Tuning a nanobody against a methyltransferase DNA-binding domain

The target is a methylated-DNA-[protein]-cysteine S-methyltransferase DNA binding domain-containing protein from Bacteroidota, or possibly one domain of it: MIPRNPTEAQRNFFQEVHEVVRLVPAGRVTTYGAIAHYLGARHGARMVGWAMMAAHTADGYVPAHRVINRNGQLTGRLHFATPTAMQEALEAEGVRVIEDEVQEFKRLFWDPTAELE

The starting binder is a 124-residue nanobody: EVQLVESGGGVVQPGRSLRLSCAASGFTISDSLMHWVRQAPGKGLEWIGNINSGGNTLYNPSLKSLVTISRDDSTNTLYLQMNSLRAEDTAIYYCAKDDYPTPSSDFTGPFPYWGKGTLVTVSS

Here is the predicted structure of the unmutated complex.
């Protein structure tokens, strides 16, 4: 666990979210809720969503296209430069998307709690 | 009917400050979670920050030192103060009301209610 102090807690959480997302392998996906749970449930899936809306100004690359909602839906797609950019990035990694929903979601799901033990 | 009308945008020189307003109607902003979001040309939506019903604010860490969110409950108006403006701050700025059904709610994408935006152009 990364040490924190009260004056940096919010800044640290966004950074922690981005660090976890950087670890999601190409061709895999994770969820806002799974990230929130891994980081201790101090903040909910919605706050992870806000952190993902800040990802393009983070220090270093964040593969934001690999984070979807619990139903496999591309609810973050409008945070990308075009309406189809998130789907295109996933498809370039071999992930099929139909009607904004990742196909074979259970097989492709990468749970940081399970994967980063 | 929920309505949000942003104003105060315009052309400003780099290094200057600007205060944006968001007039809300159809609901009480002090009972809501309110956000500011922006979209620069050719970019996706970027979250700036929010203010909750208790008046507590949360900011995008990249913008924290440059912005302040406040509200005036007597006029039902949300504000965004921006300082030390740069060319990259050129964007359409939107205020938004969050839909907040439960503490464990999933992220459902862009906020359900937001305005038409106000354009800020930072140019010498």
């Amino acid at each position: 666990m990364i040490p924190r102090n009260p004056t940096e807690a919010q800044r640290n959480f966004f950074q922690e979210v981005h660090e976890v997302v950087r670890l999601v392998p190409a061709g895999r996906v994770t969820t806002y809720g799974a990230i929130a749970h891994y980081l201790g449930a101090r903040h909910g899936a919605r706050m992870v969503g806000w952190a993902m809306m800040a990802a393009h100004t983070a220090d270093g690359y964040v593969p934001a296209h690999r984070v979807i909602n619990r139903n496999g839906q591309l609810t973050g797609r409008l945070h990308f430069a075009t309406p189809t950019a998130m789907q295109e990035a996933l498809e370039a990694e071999g992930v099929r998307v139909i009607e904004d929903e990742v196909q074979e979601f259970k097989r492709l799901f990468w749970d940081p709690t399970a994967e980063l033990e | 009917e929920v309505q949000l009308v942003e104003s105060g945008g315009g052309v400003v020189q780099p290094g200057r400050s600007l205060r944006l307003s968001c007039a809300a109607s159809g609901f009480t902003i002090s009972d809501s979670l309110m956000h500011w979001v922006r979209q620069a040309p050719g970019k996706g939506l970027e979250w700036i920050g929010n203010i909750n019903s208790g008046g507590n604010t949360l900011y995008n860490p990249s913008l924290k030192s440059l912005v302040t969110i406040s509200r005036d409950d007597s006029t039902n108006t949300l504000y965004l103060q921006m300082n030390s403006l740069r060319a990259e701050d050129t964007a359409i700025y939107y205020c938004a009301k969050d839909d907040y059904p439960t503490p464990s709610s999933d992220f459902t994408g862009p906020f359900p209610y937001w305005g038409k935006g106000t354009l800020v152009t930072v140019s010498s």

The site combines helical target residues, including Tyr32, Arg46, Trp50 and Met53, with loop residues such as Asn69, Arg70 and Thr75. The nanobody meets it with its framework and its three binding loops, CDR1 to CDR3. Numbering is sequential along each chain, not by an antibody scheme.

All structures and outcomes here are computed, and none is measured. Each round is compared with the parent sequence, the best design so far, and substitutions carry forward only after a predicted gain.

Round 1. What does L33Q/N50D/F107R do? Leu33 in CDR1 rests on target Trp50, which Asn50 in CDR2 grazes. Phe107 in CDR3 lies against target Tyr32, Gly49, Met53 and Thr75.

Prediction: a large loss. The binder cannot be placed reliably. Trading two hydrophobic contacts for polar or charged groups is a plausible cause, though no single substitution can be blamed.

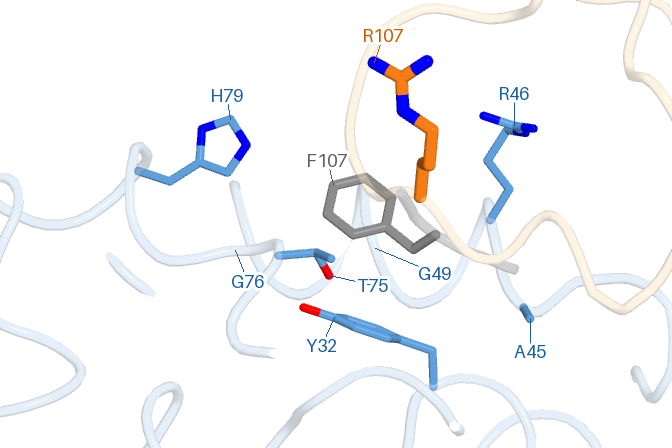
F107R near target Tyr32, Gly49 and Thr75, with the old side chain gray, the new one orange and target residues blue. Each close-up shows one of several predicted models, with close polar atoms joined by dashes; only those that persist from model to model count as bonds in the text.

Round 2. How does D106F fare? Asp106 in CDR3 sits against target Asn69 and Arg70, hydrogen-bonding to the arginine's backbone.

Prediction: the loss is large, and the binding geometry becomes uncertain. A phenyl ring cannot make that hydrogen bond and probably suits this polar patch poorly.

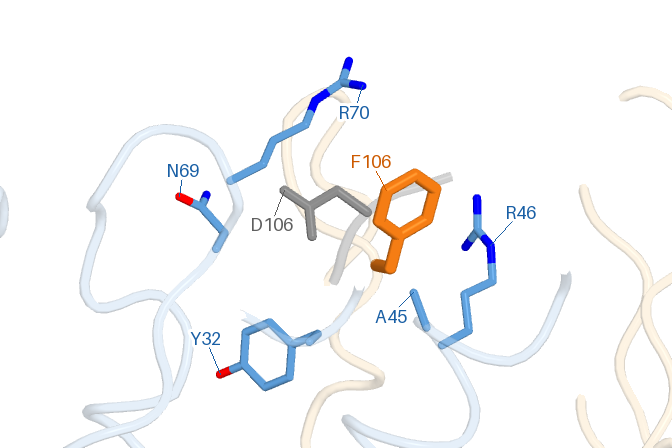
D106F beside target Asn69 and Arg70.

Round 3. What about D106L, which replaces the same aspartate at target Asn69 and Arg70?

Prediction: another large loss, again without a dependable placement. Leucine is smaller than phenylalanine, so the trouble seems to go beyond ring bulk to the missing carboxylate.

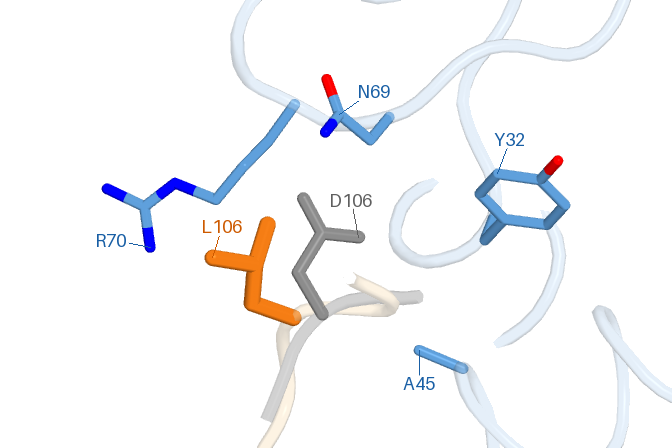
D106L beside target Asn69 and Arg70.

Round 4. What follows from S104D/F107Y in CDR3? Ser104 skims target Arg70, while Phe107 contacts target Tyr32, Gly49, Met53 and Thr75.

Prediction: a gain, and both substitutions enter the parent sequence. Tyr107 gives up Met53, keeps the other contacts and adds a hydrogen bond to target His79. Asp104 still only skims Arg70. The new bond is a likely contributor, though an acid near arginine may also help.

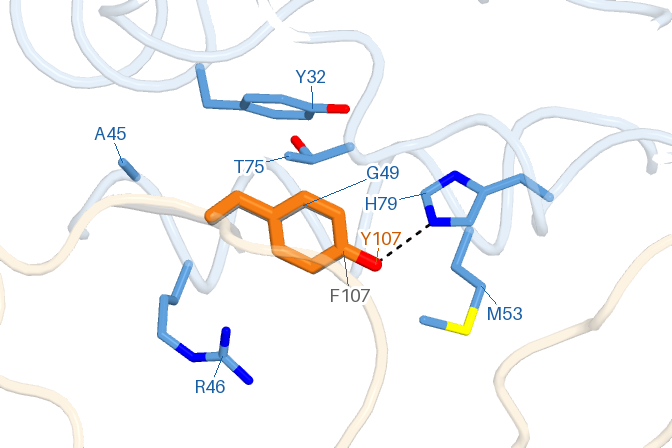
F107Y among target Tyr32, Met53, Thr75 and His79.

Round 5. How does L33I/N50Q/L58H compare? Binder Leu33 and Leu58 both lean on target Trp50, and binder Asn50 grazes it. Leu58, in CDR2, also meets target Gln10.

Prediction: a large loss, with no trustworthy pose to inspect. Altered branching, length and polarity may together spoil the fit around the tryptophan.

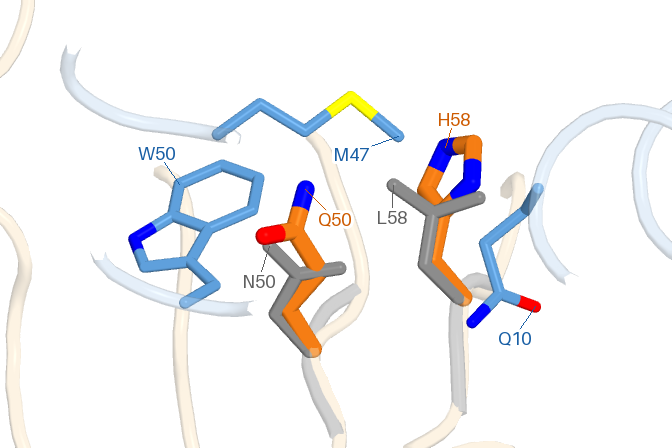
L58H and N50Q, laid onto the parent's pose, near target Gln10, Met47 and Trp50.

Round 6. What happens with Y100S/T102D? Neither CDR3 residue has a steady target contact in the current parent.

Prediction: this pair brings a loss. Ser100 only brushes target Arg46, and binder Ser105 loses its contact there, although binder Ser62 gains a hydrogen bond to target Thr57. The tyrosine may help shape the loop.

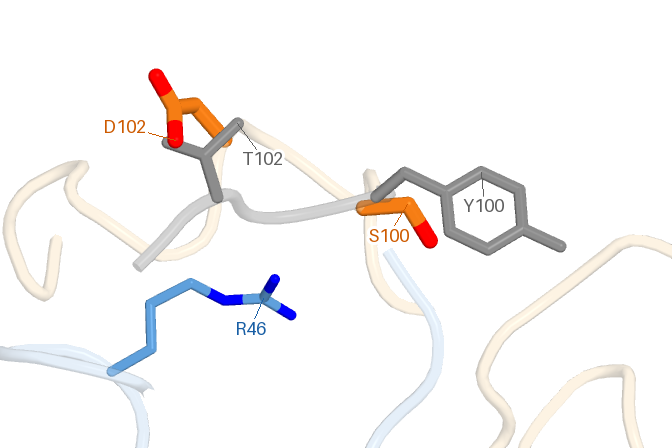
Y100S and T102D near target Arg46.

Round 7. Where does Y59W/D106Y lead? Tyr59 in CDR2 now has no consistent contact, while binder Asp106 holds target Asn69 and Arg70, including a salt bridge to the latter.

Prediction: to a loss. The pose shifts, with Trp59 reaching target Arg4, Asn5 and Pro6, and Tyr106 finding no lasting partner. The new packing apparently cannot replace the aspartate's polar bonds.

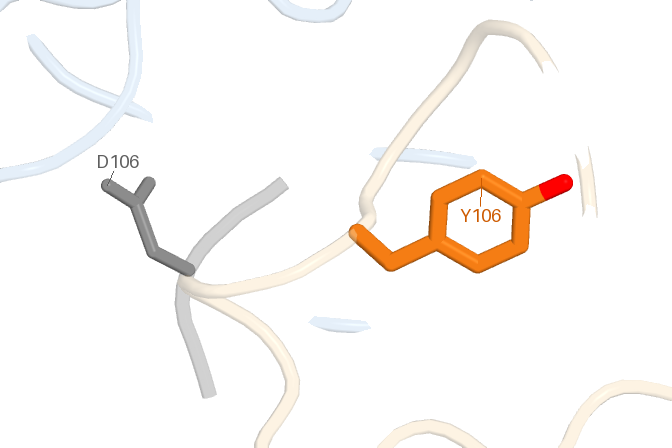
D106Y with the old binder laid onto the new pose, and no target residue close enough to draw.

Round 8. What does N50M/G109V/P110S change? Binder Asn50 grazes target Trp50. In CDR3, Gly109 lightly meets target Arg46 and Thr75, and Pro110 rests on target Leu78.

Prediction: a large loss results. Met50 settles on Trp50, and Val109 contacts target Tyr32, Gly49, Met53, Thr75 and Gly76. However, binder Trp47 and Leu58 leave Trp50, and Ser110 leaves Leu78. The new contacts seem to displace better ones, and replacing glycine and proline may distort the loop.

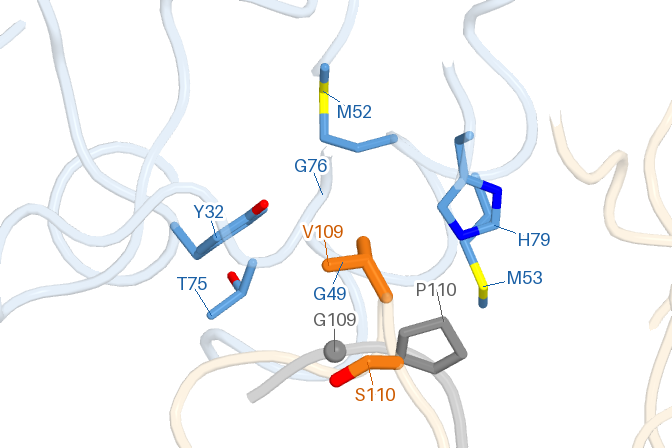
G109V and P110S near target Tyr32, Met53, Thr75 and Gly76.

Round 9. What does Y107F do with Asp104 still in place? Binder Tyr107 lies against target Tyr32, Gly49, Thr75 and His79, with hydrogen bonds to the last two.

Prediction: a loss. Phe107 regains target Met53 and keeps the backbone bond to Thr75, but loses His79. This isolates the hydroxyl, whose value probably lies in its bond to the histidine.

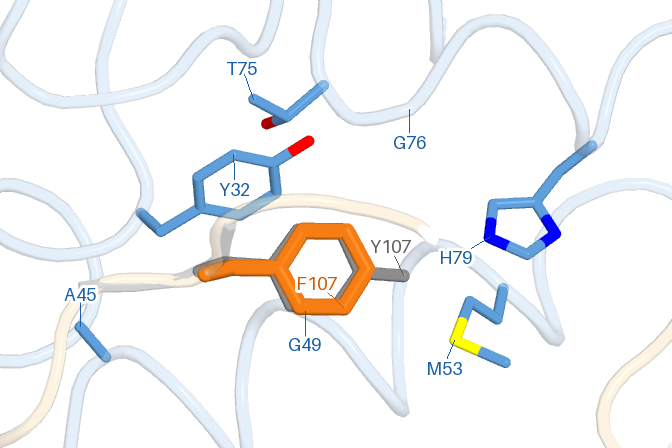
Y107F among target Tyr32, Met53, Thr75 and His79.

Round 10. How does N56D/T102D/P103S fare? Asn56 in CDR2 and Thr102 in CDR3 lack steady contacts, and binder Pro103 just reaches target Gly44 and Ala45.

Prediction: a gain, so all three join the parent sequence. Their own contacts are unchanged and do not explain it. Elsewhere, binder Lys64 no longer sits close to the like-charged target Arg11, and added negative charge may suit this arginine-rich site.

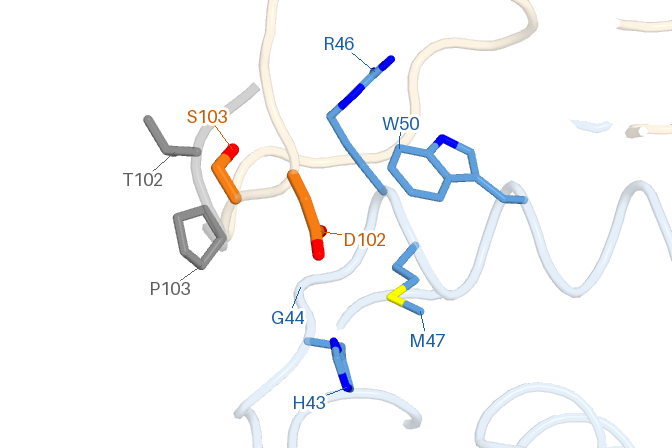
P103S and T102D near target Gly44, Arg46 and Met47.

Round 11. What comes of T108D? Thr108 in CDR3 makes only glancing contact with target Arg46 and Thr75.

Prediction: the substitution yields a gain and is carried forward. Asp108 hydrogen-bonds to target Asn69. Its carboxylate is a good acceptor, which probably gives this loosely engaged position a firmer hold.

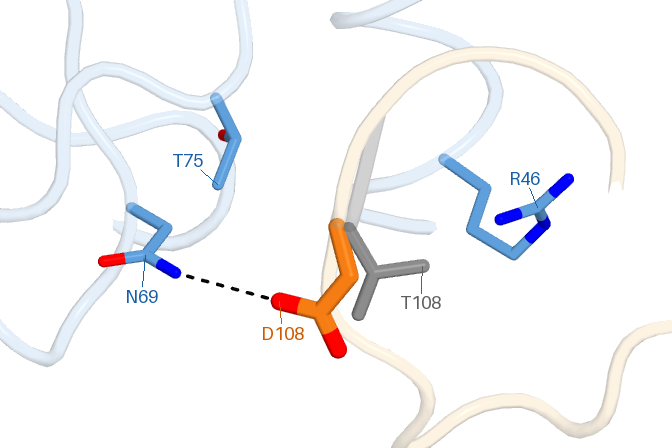
T108D with target Arg46, Asn69 and Thr75.

Round 12. What is the effect of Y107N? Binder Tyr107 nestles against target Tyr32, Gly49 and His79, bonding to His79 and, through backbone, to target Thr75.

Prediction: a large loss. Asn107 merely brushes target Arg46. Although asparagine can form hydrogen bonds, it seems too short to replace the ring's packing or reach the histidine.

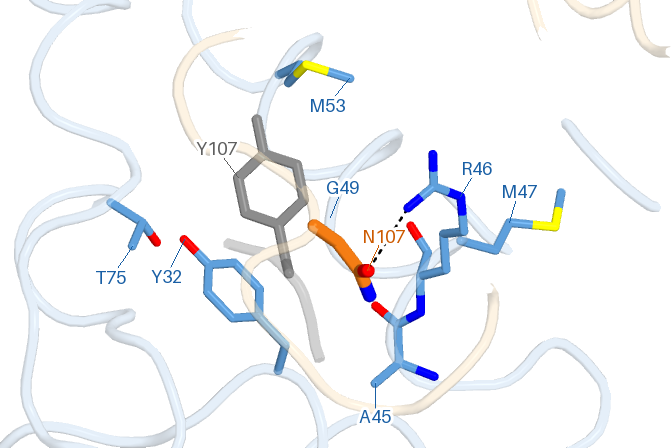
Y107N near target Tyr32, Arg46 and Gly49.

Round 13. How does N52D/Y100S/D108Q compare? Binder Asn52, in CDR2, and Tyr100 have no regular target partner, while Asp108 bonds to target Asn69.

Prediction: together they cause a large loss. Ser100 makes a backbone hydrogen bond to target Arg46, but Gln108 loses the Asn69 bond, and some framework contacts with target Met53 and Thr57 disappear. These losses likely outweigh the new bond.

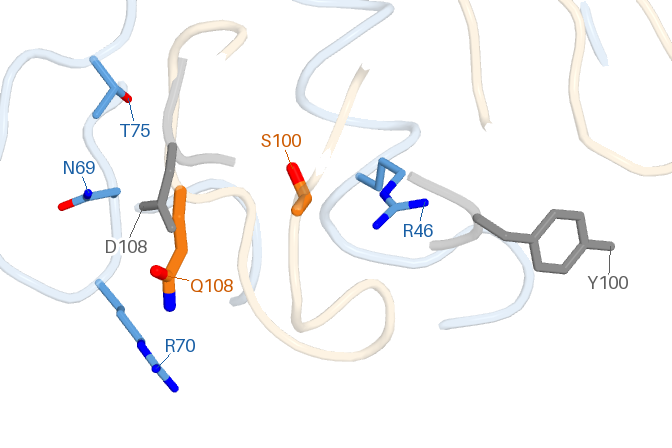
D108Q and Y100S near target Arg46, Asn69 and Thr75.

Round 14. What happens with S105F/Y107M/P110T in CDR3? Ser105 rests on target Arg46, Tyr107 on target Tyr32, Gly49 and His79, and Pro110 on target Leu78.

Prediction: the loss is large. Phe105 and Met107 both contact Tyr32 and Gly49, but the hydrogen bonds at position 107 vanish and Thr110 has no steady partner. Hydrophobic bulk appears to be a poor exchange for those specific contacts.

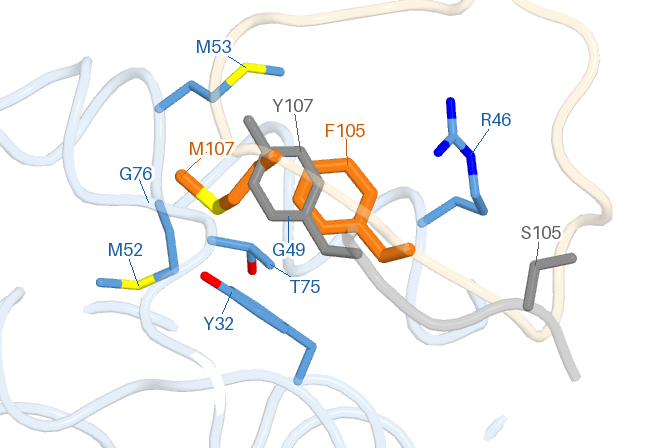
Y107M and S105F near target Tyr32, Arg46, Gly49 and Met53, with the old binder laid onto the new pose.

Round 15. Where does I29L/D108Q/P112D lead? Ile29 in CDR1 and Pro112 in CDR3 make no sustained contact, while binder Asp108 bonds to target Asn69.

Prediction: to a loss. Leu29 and Asp112 remain unengaged, and Gln108 only skims Asn69 and nearby residues. The missing bond is a likely cause, though framework Val37 also leaves target Met53.

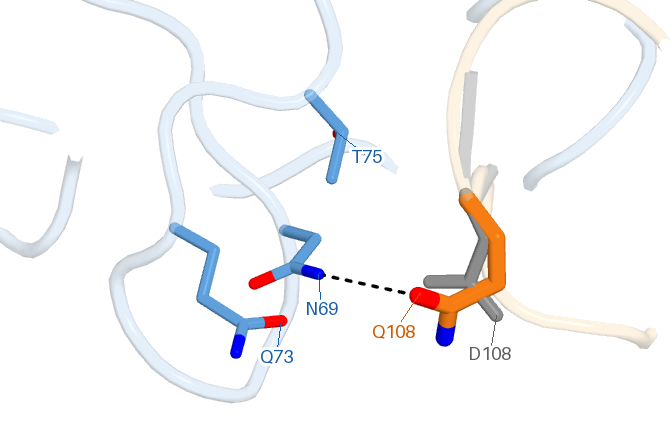
D108Q with target Asn69, Gln73 and Thr75.

Round 16. What about G54D/Y100S/D108Q? Binder Gly54, in CDR2, and Tyr100 lack steady contacts, and Asp108 has its bond to target Asn69.

Prediction: a large loss. Asp54 finds no partner, Ser100 makes a backbone bond to target Arg46, and Gln108 just grazes target Thr75. The resemblance to round 13 suggests that the shared Y100S/D108Q pair is costly.

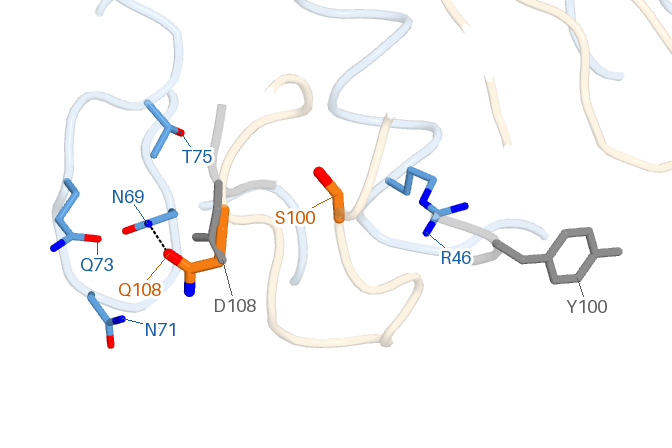
D108Q and Y100S near target Arg46, Asn69, Gln73 and Thr75.

Round 17. What does D108R do, placing arginine where the binder's aspartate bonds to target Asn69?

Prediction: it produces a large loss. Arg108 loses that bond and scarcely reaches target Thr75. A new salt bridge from binder Asp102 to target Arg46 does not compensate. A long, positive side chain probably fits badly near the target's arginines.

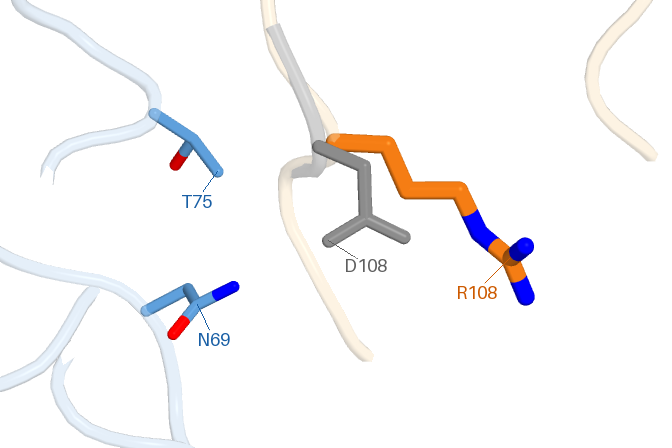
D108R with target Asn69 and Thr75.

The best design comes from round 11. It carries N56D/T102D/P103S/S104D/F107Y/T108D and shows a large predicted gain over the start, with a confidently modelled interface.

Its sequence is: EVQLVESGGGVVQPGRSLRLSCAASGFTISDSLMHWVRQAPGKGLEWIGNINSGGDTLYNPSLKSLVTISRDDSTNTLYLQMNSLRAEDTAIYYCAKDDYPDSDSDYDGPFPYWGKGTLVTVSS

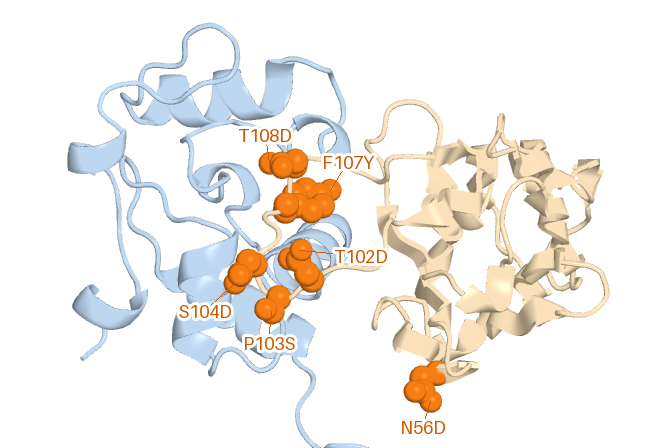
The final complex, with the target pale blue, the binder pale orange and side chains that differ from the start as orange spheres.

The predictions favor a binder that covers the target's hydrophobic patch and meets its polar loop with short acids. Binder Leu33, His35, Trp47, Leu58 and Phe111 surround target Trp50, while binder Val37, Trp47 and Phe111 cover target Met53. Binder Leu45 and Pro110 rest on target Leu78, and binder Asp98 forms a salt bridge with target Arg46.

The clearest preferences lie in CDR3: aspartate at 106 for target Arg70, tyrosine at 107 for target Tyr32 and His79, and aspartate at 108 for target Asn69. The predictions disfavor hydrophobic residues at 106, losing the ring or hydroxyl at 107, and arginine at 108. Glutamine at 108, replacing binder Tyr100 or Pro110, and rearranging the side chains around target Trp50 also look unfavorable, though that evidence comes only from combined substitutions.